The target is a BACON domain-containing protein from Sphingobacteriaceae: MKKVTRWMALSLAVALIVSVSSCKKDKDSPNGTHKIVYKAEISGGGQISTAIFTNAQGDQTTQTDVNTTTWTSAELTIPESVQVIGFGCSGSGATASSTLKIQIYVDGNLVKENTGTGTILTASTTYSF

The starting antibody Fv, with heavy (H:) and light (L:) chains each numbered sequentially: VH: EVQLVESGGGLVQPGGSLRLSCAASGFTNSTYPMSWVRQAPGKGLEWVSVINEDGSIYYADSVKGRFTISRHNSKNTLYLQMNSLRAEDTAVYYCARRRGFYDVWGQGTTVTVSS VL: DIVMTQSPSFLSASVGDRVTITCRASQGIMFDVAWYQQKPGKAPKLLIYAAIFLASGVPSRFSGSGSGTEFTLTISSLQPEDFATYYCQQIYDEDKATFGQGTKLEIK

Folding the sequences together gives this model.
């Protein structure tokens, strides 16, 4: 029995939290936070179905029904108390040569990248500050 | 503080029965899947049984027909009734809460099945 | 039932070493893996959930990776308190959530 329902029940609560980002903070003082963007792209045909990632609270967010060849998270403001962040995607490739690339950007810099290949696409990575 | 405390372990002869209890505090046990996991001396963890929030129940094949999981909602307590005990049931028995994954464990109660 | 196979069963390493423990699932299970640490006489403690996410209060030297059928737990710089047995568990079949056989980590 295929099952992702229970930990997906944690999804969607985060969308509201992410939209309340601290844009009013002192812009000369990046201390105490990091700006994170997660990106995914399929090459060679296919669709991304699910993204899992560390949210602004340091918890997991799951986003389902993505149904695109590219996906980019909102910019997340993550406090320095979060020591490790993670990102994973799953989806389907049109061919055995289809490729899923995932990336983590921290404060505008690419810090992690990973790939998966095939008709069943998965990739994941983590970054430690 | 979220906590699970097991009790009811002891020494029992083969063929005997025991009832284990797991008292939950700091959360309502009926809103989460609750499981029993056991560990024989010097061995690894073995999943035994789950009771889900909707009341559905599942058992490992090694205990099916002999063990019964249940809970009492007003007492916030999980139970494991163990019948027809065998030497291979000798283990520490943990209860655990699943919130996605097993995030809270009790300290365990020891069951020894010996002549 | 989904079988989780850990390797190695036993590992001896020095403080400061990088250690890696692997777990293989008998079928694809996406990200539905947890890792637990158990010290002698204590209950298991959740370290990693959903294959890659660090549980609250767990030091950042612990990390998880993998998806599908192959999963790893890594300790980047082994500390004396990391002397324990480590278990992977699949939650893909929540109603028969089986464990790997464990990896005992000893410090030289």
């Amino acid at each position: 029995m295929k099952k992702v329902t229970r930990w997906m029940a944690l999804s969607l609560a985060v969308a509201l939290i992410v939209s309340v980002s601290s844009c009013k903070k002192d812009k000369d003082s990046p201390n105490g936070t990091h700006k994170i963007v997660y990106k995914a792209e399929i090459s060679g045909g296919g669709q991304i179905s699910t993204a899992i990632f560390t949210n602004a609270q340091g918890d997991q967010t799951t986003q389902t029904d993505v149904n695109t060849t590219t996906w980019t998270s909102a910019e997340l403001t993550i406090p320095e108390s979060v020591q490790v962040i993670g990102f994973g995607c799953s989806g389907s490739g049109a061919t055995a040569s289809s490729t899923l690339k995932i990336q983590i950007y921290v404060d505008g810099n690419l810090v992690k990248e990973n790939t998966g290949t095939g008709t069943i696409l998965t990739a994941s990575t983590t970054y430690s500050f | 503080e979220v906590q699970l405390v097991e009790s009811g372990g002891g020494l029992v002869q083969p063929g005997g029965s025991l009832r284990l209890s797991c008292a939950a505090s700091g959360f309502t046990n009926s809103t989460y899947p609750m499981s029993w996991v056991r560990q024989a001396p010097g061995k690894g963890l073995e999943w035994v049984s789950v009771i889900n929030e909707d009341g559905s129940i599942y058992y490992a094949d090694s205990v099916k027909g002999r063990f019964t999981i249940s809970r009492h909602n007003s007492k916030n307590t999980l139970y494991l009734q163990m019948n027809s005990l065998r030497a291979e049931d000798t283990a520490v028995y943990y209860c655990a809460r699943r919130r996605g994954f097993y995030d809270v464990w009790g300290q365990g109660t020891t069951v020894t099945v010996s002549s | 039932d989904i079988v989780m196979t850990q390797s190695p069963s036993f590992l001896s390493a020095s403080v400061g070493d990088r250690v890696t423990i692997t777990c293989r699932a008998s079928q694809g299970i996406m990200f539905d893996v947890a890792w637990y640490q158990q010290k002698p006489g204590k209950a298991p403690k959740l370290l990693i959930y959903a294959a890659i996410f660090l549980a609250s209060g767990v030091p950042s030297r612990f990390s998880g990776s993998g998806s599908g059928t192959e999963f790893t737990l890594t300790i980047s710089s082994l500390q004396p308190e990391d002397f324990a047995t480590y278990y992977c568990q699949q939650i893909y079949d929540e109603d028969k959530a089986t464990f790997g056989q464990g990896t005992k980590l000893e410090i030289k």

All structures and binding effects here, however plausible, are computed predictions rather than measurements.

Problem 1. Does H:N52D + H:E53T + L:F31I improve predicted binding to the target?

Solution. No, it is a large predicted regression. L:Phe31 in CDR-L1 rests on target strand residues Ile52, Gly88 and Cys89, while the two CDR-H2 residues make no lasting contact. Isoleucine may cover that patch less well than a flat ring, but the candidate has no reliable pose to confirm this.

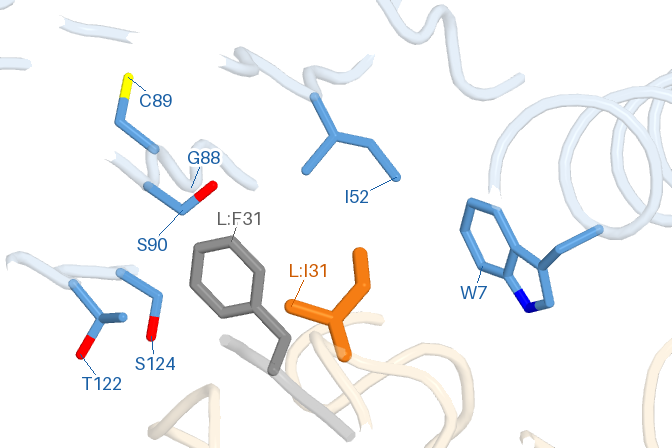
L:F31I near target Ile52, Gly88 and Cys89, with the old side chain gray, the new one orange and target residues blue. Here and below, any dashes link polar atoms that lie close in one sampled model; the description keeps to bonds found in a majority of the models.

Problem 2. Would H:N52D + H:R98Y + L:A50S + L:F53V be a predicted step backward?

Solution. Yes, modelled binding worsens. L:Phe53 in CDR-L2 spans target Ile52, Phe53, Thr54, Gln60 and Gly86, whereas the other mutated residues at most graze the target. Valine is probably too small to replace that ring, although the new contacts are uncertain.

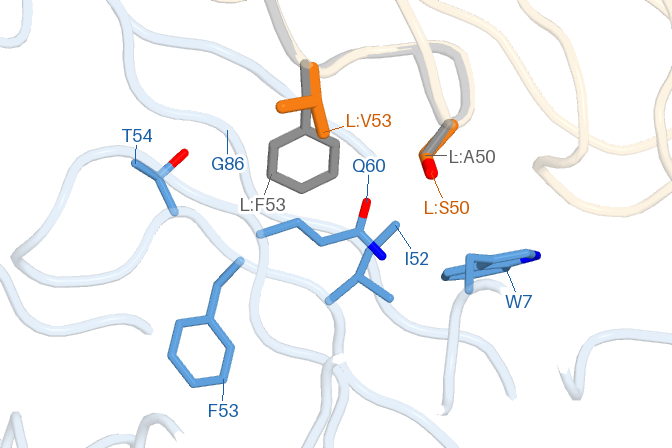
L:F53V + L:A50S overlaid on the earlier pose, near target Ile52, Phe53 and Gln60.

Problem 3. In which direction is L:D32P + L:F53Y + L:L54F predicted to shift affinity?

Solution. Downward; affinity likely drops sharply. In the current lead, L:Asp32 lies against Trp7 in a target helix, and L:Leu54 brushes target Val84. No dependable pose emerges. Proline might distort CDR-L1, and tyrosine adds a hydroxyl that the site around L:Phe53 may not accommodate.

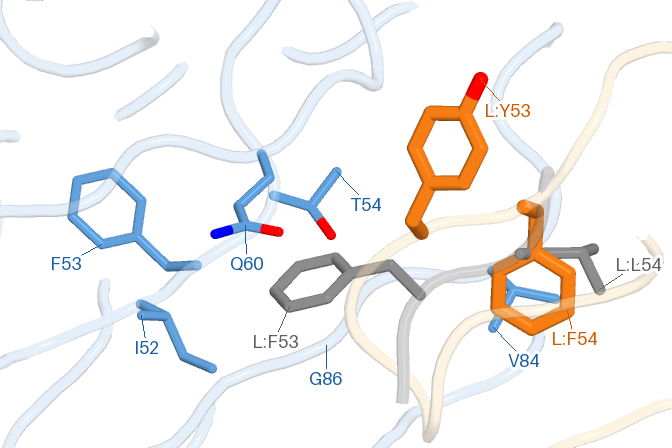
L:F53Y + L:L54F overlaid on the earlier pose, near target Thr54, Gln60 and Val84.

Problem 4. Is H:P33F + L:D32M + L:F53W likely to gain or lose affinity?

Solution. It is likely to lose a great deal. H:Pro33 has no stable contact, but the light-chain mutations alter the residues facing target Trp7 and the strands around target Gly86. Tryptophan may be too bulky in place of L:Phe53, though without a trustworthy pose the cause stays open.

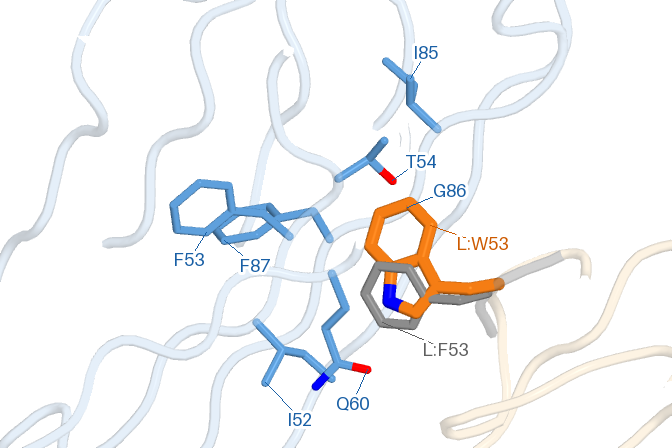
L:F53W overlaid on the earlier pose, near target Ile52, Thr54 and Gly86.

Problem 5. Is H:P33N + H:R98Y + L:F53Y expected to bind more tightly than the current lead?

Solution. No, predicted binding is weaker, and the pose is uncertain. Of the replaced residues, only L:Phe53 steadily touches the target. This again suggests that an added hydroxyl is unwelcome against the strands, although the heavy-chain mutations could act through loop shape.

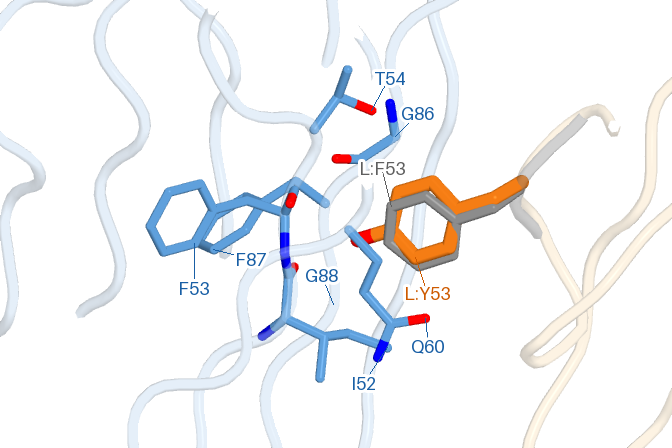
L:F53Y overlaid on the earlier pose, near target Phe53, Gln60 and Gly86.

Problem 6. Does L:F31N + L:D32Q + L:A50W + L:Y92F cost us any predicted binding?

Solution. Yes, much of the predicted binding is lost. Small, polar asparagine replaces the ring lying on target Ile52, Gly88 and Cys89. Tryptophan may also crowd target Ile52 and Gln60, which L:Ala50 just reaches. Both explanations are inferences, as the candidate cannot be placed reliably.

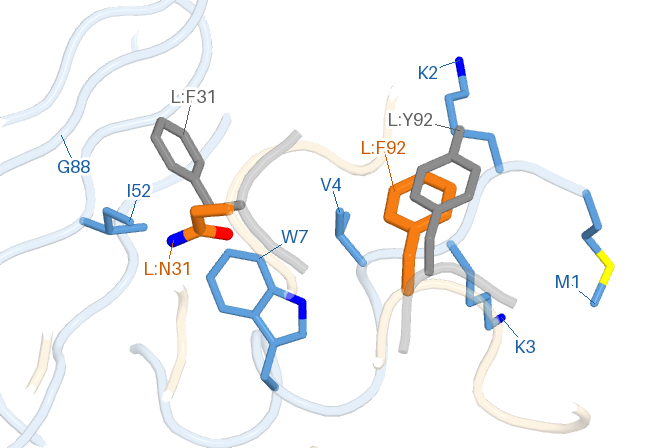
L:F31N + L:Y92F overlaid on the earlier pose, near target Lys3, Ile52 and Gly88.

Problem 7. Does L:D32E + L:F53V + L:E94D + L:D95N represent an improvement in modelled binding?

Solution. No, the prediction is a severe regression with no settled pose. Valine again removes the aromatic surface facing the target strands. L:Glu94 and L:Asp95 in CDR-L3 only skim the target's N-terminal residues, so their contacts say little about the size of the loss.

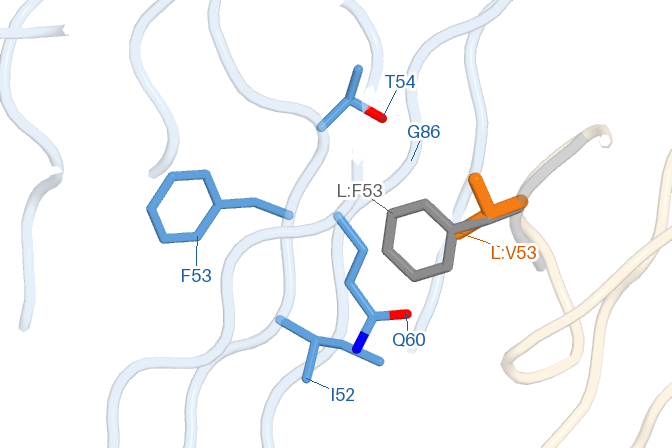
L:F53V overlaid on the earlier pose, near target Ile52, Thr54 and Gln60.

Problem 8. Would H:R98K + L:D32N + L:I52V + L:F53R set predicted binding back?

Solution. Yes, computed binding worsens greatly. L:Ile52 in CDR-L2 sits against target Gly86, Phe87 and Ser124. Valine shortens that side chain, while arginine puts a charge where the neighboring ring was packed. Together they plausibly loosen the loop's hold, though the resulting pose is unresolved.

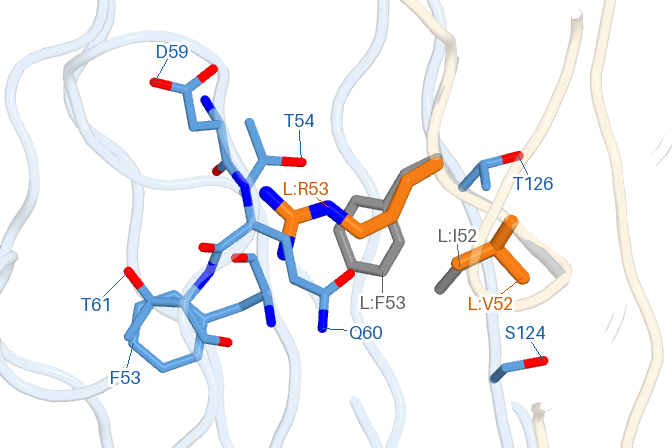
L:F53R + L:I52V overlaid on the earlier pose, near target Asp59, Gln60 and Ser124.

Problem 9. Which way is H:R98E + L:I29V + L:D32W + L:E94D expected to move affinity?

Solution. Downward; affinity likely drops. Among these positions only L:Asp32 has a firm contact, with target Trp7. Tryptophan could offer that residue a broad nonpolar face, yet no convincing pose results, and the contacts do not explain the loss.

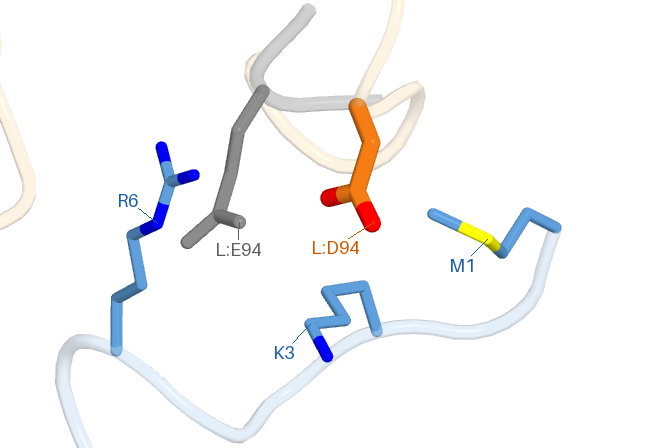
L:E94D overlaid on the earlier pose, near target Met1, Lys3 and Arg6.

Problem 10. Is H:R98E + H:G100R + H:F101G + L:K96S likely to gain or lose affinity?

Solution. It is likely to gain, and it becomes the current lead. None of the original residues engages the target steadily. The new H:Arg100 in CDR-H3 leans on target Gln60 and hydrogen-bonds to its backbone, using reach and donor groups that glycine lacks. The other new residues make no lasting contact, but they may contribute indirectly, and all four mutations carry forward.

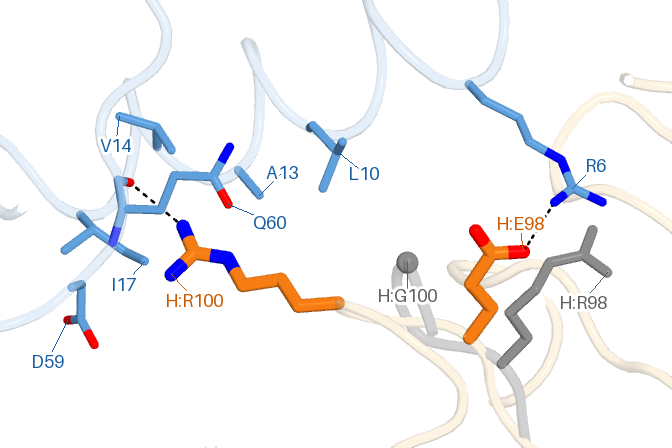
H:G100R + H:R98E near target Arg6, Asp59 and Gln60.

Problem 11. Is H:R99K + L:D93G + L:S96A predicted to bind more tightly than the current lead?

Solution. No, modelled binding is weaker. In CDR-L3, L:Asp93 grazes target Lys3 and Arg6, and its glycine replacement grazes target Met1 and Lys3. The other two positions remain without steady partners. H:Arg100, however, loses its hydrogen bond to target Gln60, perhaps because mutating its neighbor shifts CDR-H3.

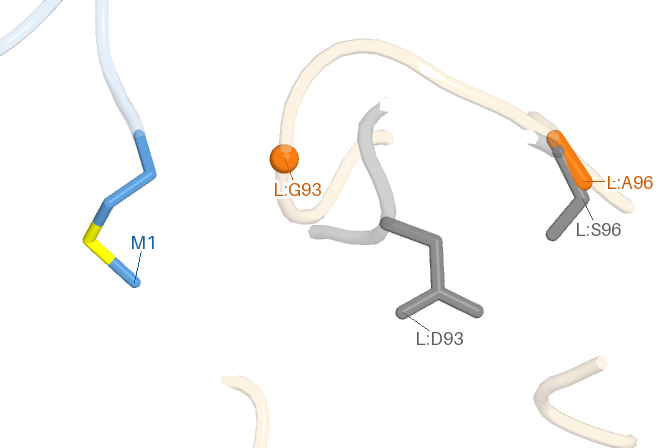
L:D93G + L:S96A with target Met1, the old binder overlaid on the new pose.

Problem 12. Does L:D32W + L:I91G + L:E94D cost anything in computed binding?

Solution. No, it gains predicted binding and becomes the current lead. L:Asp32 has no stable partner in the preceding lead, whereas L:Trp32 nestles against target Thr5, Trp7 and Met8. L:I91G gives up a backbone hydrogen bond to target Arg6, but L:Asp94 forms one while keeping contact with target Lys2. H:Pro33 and H:Glu98 now also meet target Arg6, and H:Glu98 hydrogen-bonds to target Trp7.

L:D32W and L:E94D also appear in the weaker candidate of Problem 9, so context seems to matter. Perhaps L:Gly91 and H:Gly101 leave room for the large ring and the target helix.

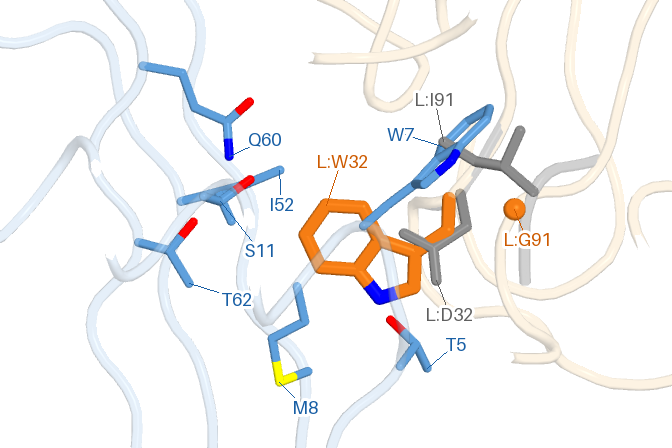
L:D32W + L:I91G near target Thr5, Trp7 and Met8.

Problem 13. Does H:R99L + L:F31Q + L:F53M + L:D95T improve expected binding?

Solution. No, a large regression is predicted, with no credible pose. The candidate removes both phenylalanines lying on the target strands, along with the charge that lets L:Asp95 form a salt bridge with target Lys2. Flexible glutamine and methionine probably substitute poorly for flat rings.

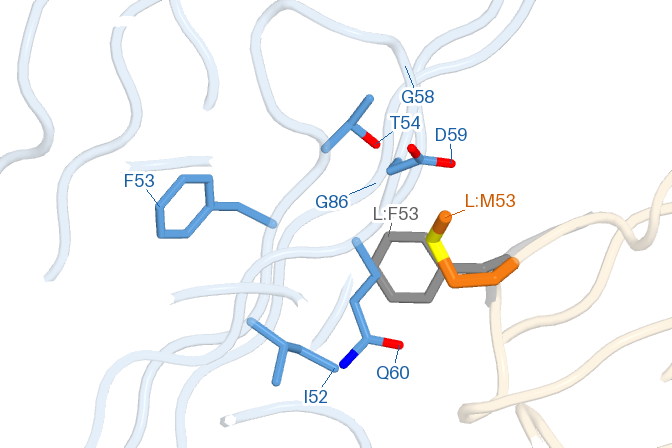
L:F53M overlaid on the earlier pose, near target Ile52, Gln60 and Gly86.

Problem 14. Would L:A50L + L:I52L + L:G91L be a step backward in modelled binding?

Solution. Yes, predicted binding worsens. L:Leu50 makes fuller contact with target Gln60, but L:Leu52, branched differently from isoleucine, loses target Gly86. L:Leu91 brushes target Lys3 instead of Thr5, Arg6 and Trp7. Although L:Trp32 and L:Tyr92 gain contacts with target Lys3, H:Glu98 loses its packing against target Arg6 and Trp7, and L:Met30 leaves target Thr50. The added bulk may displace the helix.

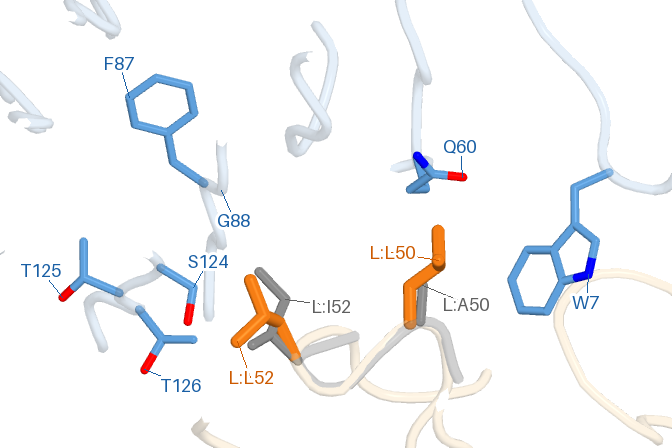
L:I52L + L:A50L near target Gln60, Phe87 and Ser124.

Problem 15. In which direction does H:P33R + L:Y92G + L:D95M shift predicted affinity?

Solution. Downward; affinity likely falls steeply. H:Arg33 still touches target Arg6, bringing like charges together, and L:Gly92 still skims target Thr5. Neutral L:Met95 loses the salt bridge to target Lys2, while H:Glu98 and L:Gln89 stop packing against target Trp7. These changes apparently outweigh a new salt bridge from H:Glu53 to target Arg6 and extra packing around target Ile52.

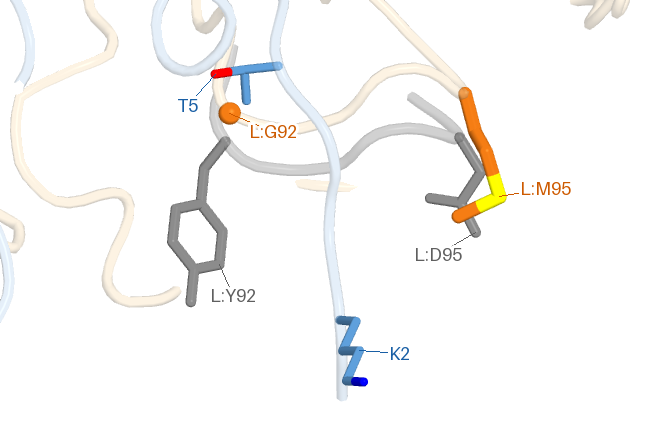
L:Y92G + L:D95M near target Lys2 and Thr5.

Problem 16. Is H:G101D + L:F31L + L:I52M + L:D95V likely to gain or lose affinity?

Solution. It is likely to lose heavily, and its placement is unreliable. Leucine and methionine remain hydrophobic but may fit the target strands less closely than L:Phe31 and L:Ile52. Valine cannot keep the salt bridge to target Lys2, and H:G101D introduces a charge close to target Trp7.

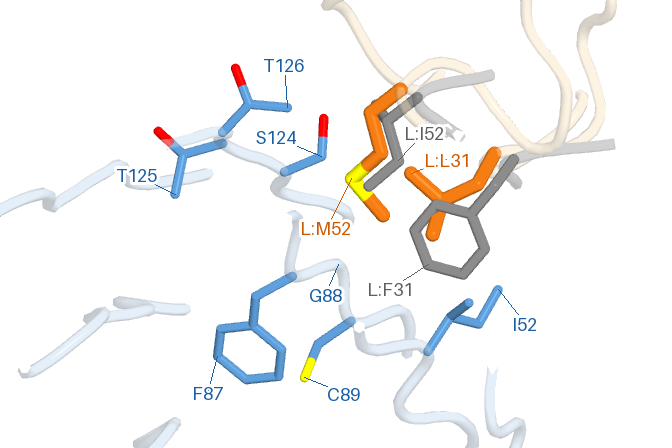
L:I52M + L:F31L near target Ile52, Phe87 and Gly88.

Problem 17. Is H:R100T + L:F31E + L:W32F modelled to bind more tightly than the current lead?

Solution. No, predicted binding is far weaker, with no clear pose. Threonine is probably too short to reach the backbone of target Gln60. Glutamate brings a charge to the largely nonpolar patch under L:Phe31, and phenylalanine offers target Thr5, Trp7 and Met8 less surface than L:Trp32 does.

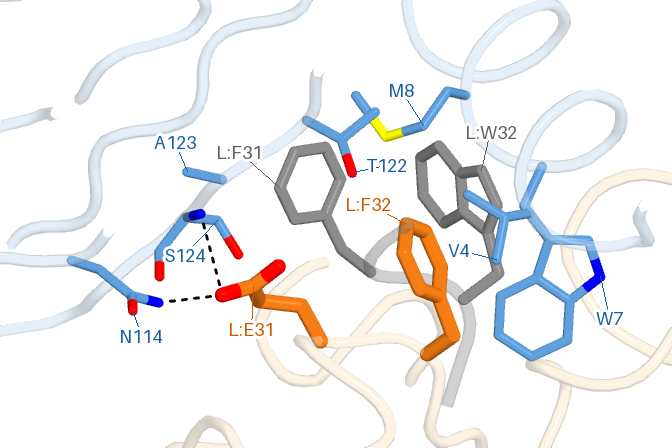
L:W32F + L:F31E with target Trp7, Met8 and Thr122.

The best design overall is the candidate from Problem 12, which carries H:R98E + H:G100R + H:F101G + L:D32W + L:I91G + L:E94D + L:K96S. Its predicted binding is far better than that of the starting antibody, and its interface is modelled with moderate confidence.

Its sequence is: VH: EVQLVESGGGLVQPGGSLRLSCAASGFTNSTYPMSWVRQAPGKGLEWVSVINEDGSIYYADSVKGRFTISRHNSKNTLYLQMNSLRAEDTAVYYCARERRGYDVWGQGTTVTVSS VL: DIVMTQSPSFLSASVGDRVTITCRASQGIMFWVAWYQQKPGKAPKLLIYAAIFLASGVPSRFSGSGSGTEFTLTISSLQPEDFATYYCQQGYDDDSATFGQGTKLEIK

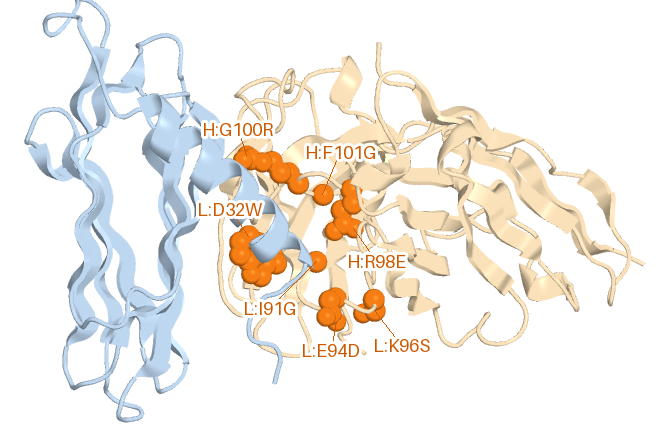
The whole final complex, with the target pale blue, the binder pale orange and side chains that differ from the start as orange spheres.

Against this target, the predictions favor a binder that holds both the strands and the N-terminal helix. On the strands, they favor flat, nonpolar rings at L:Phe31 and L:Phe53 and the branched L:Ile52, which together cover target Ile52 and Gly86 through Ser90. Hydrogen bonds flank this packing: the long H:Arg100 reaches the backbone of target Gln60, and framework residues L:Gly66 through L:Gly68 meet target Thr122 through Ser124.

At the helix, they favor the large aromatic L:Trp32 against target Trp7 and Met8, with L:Gly91 and H:Gly101 possibly providing room. Acidic side chains suit the nearby positive charges, with H:Glu98 pairing with target Arg6 and L:Asp95 with target Lys2.

Because every candidate combines mutations, no single preference is isolated. Taken together, the predictions favor leaving L:Phe31, L:Ile52 and L:Phe53 intact, keeping the charge on L:Asp95, and avoiding extra bulk at L:Ala50 and L:Gly91.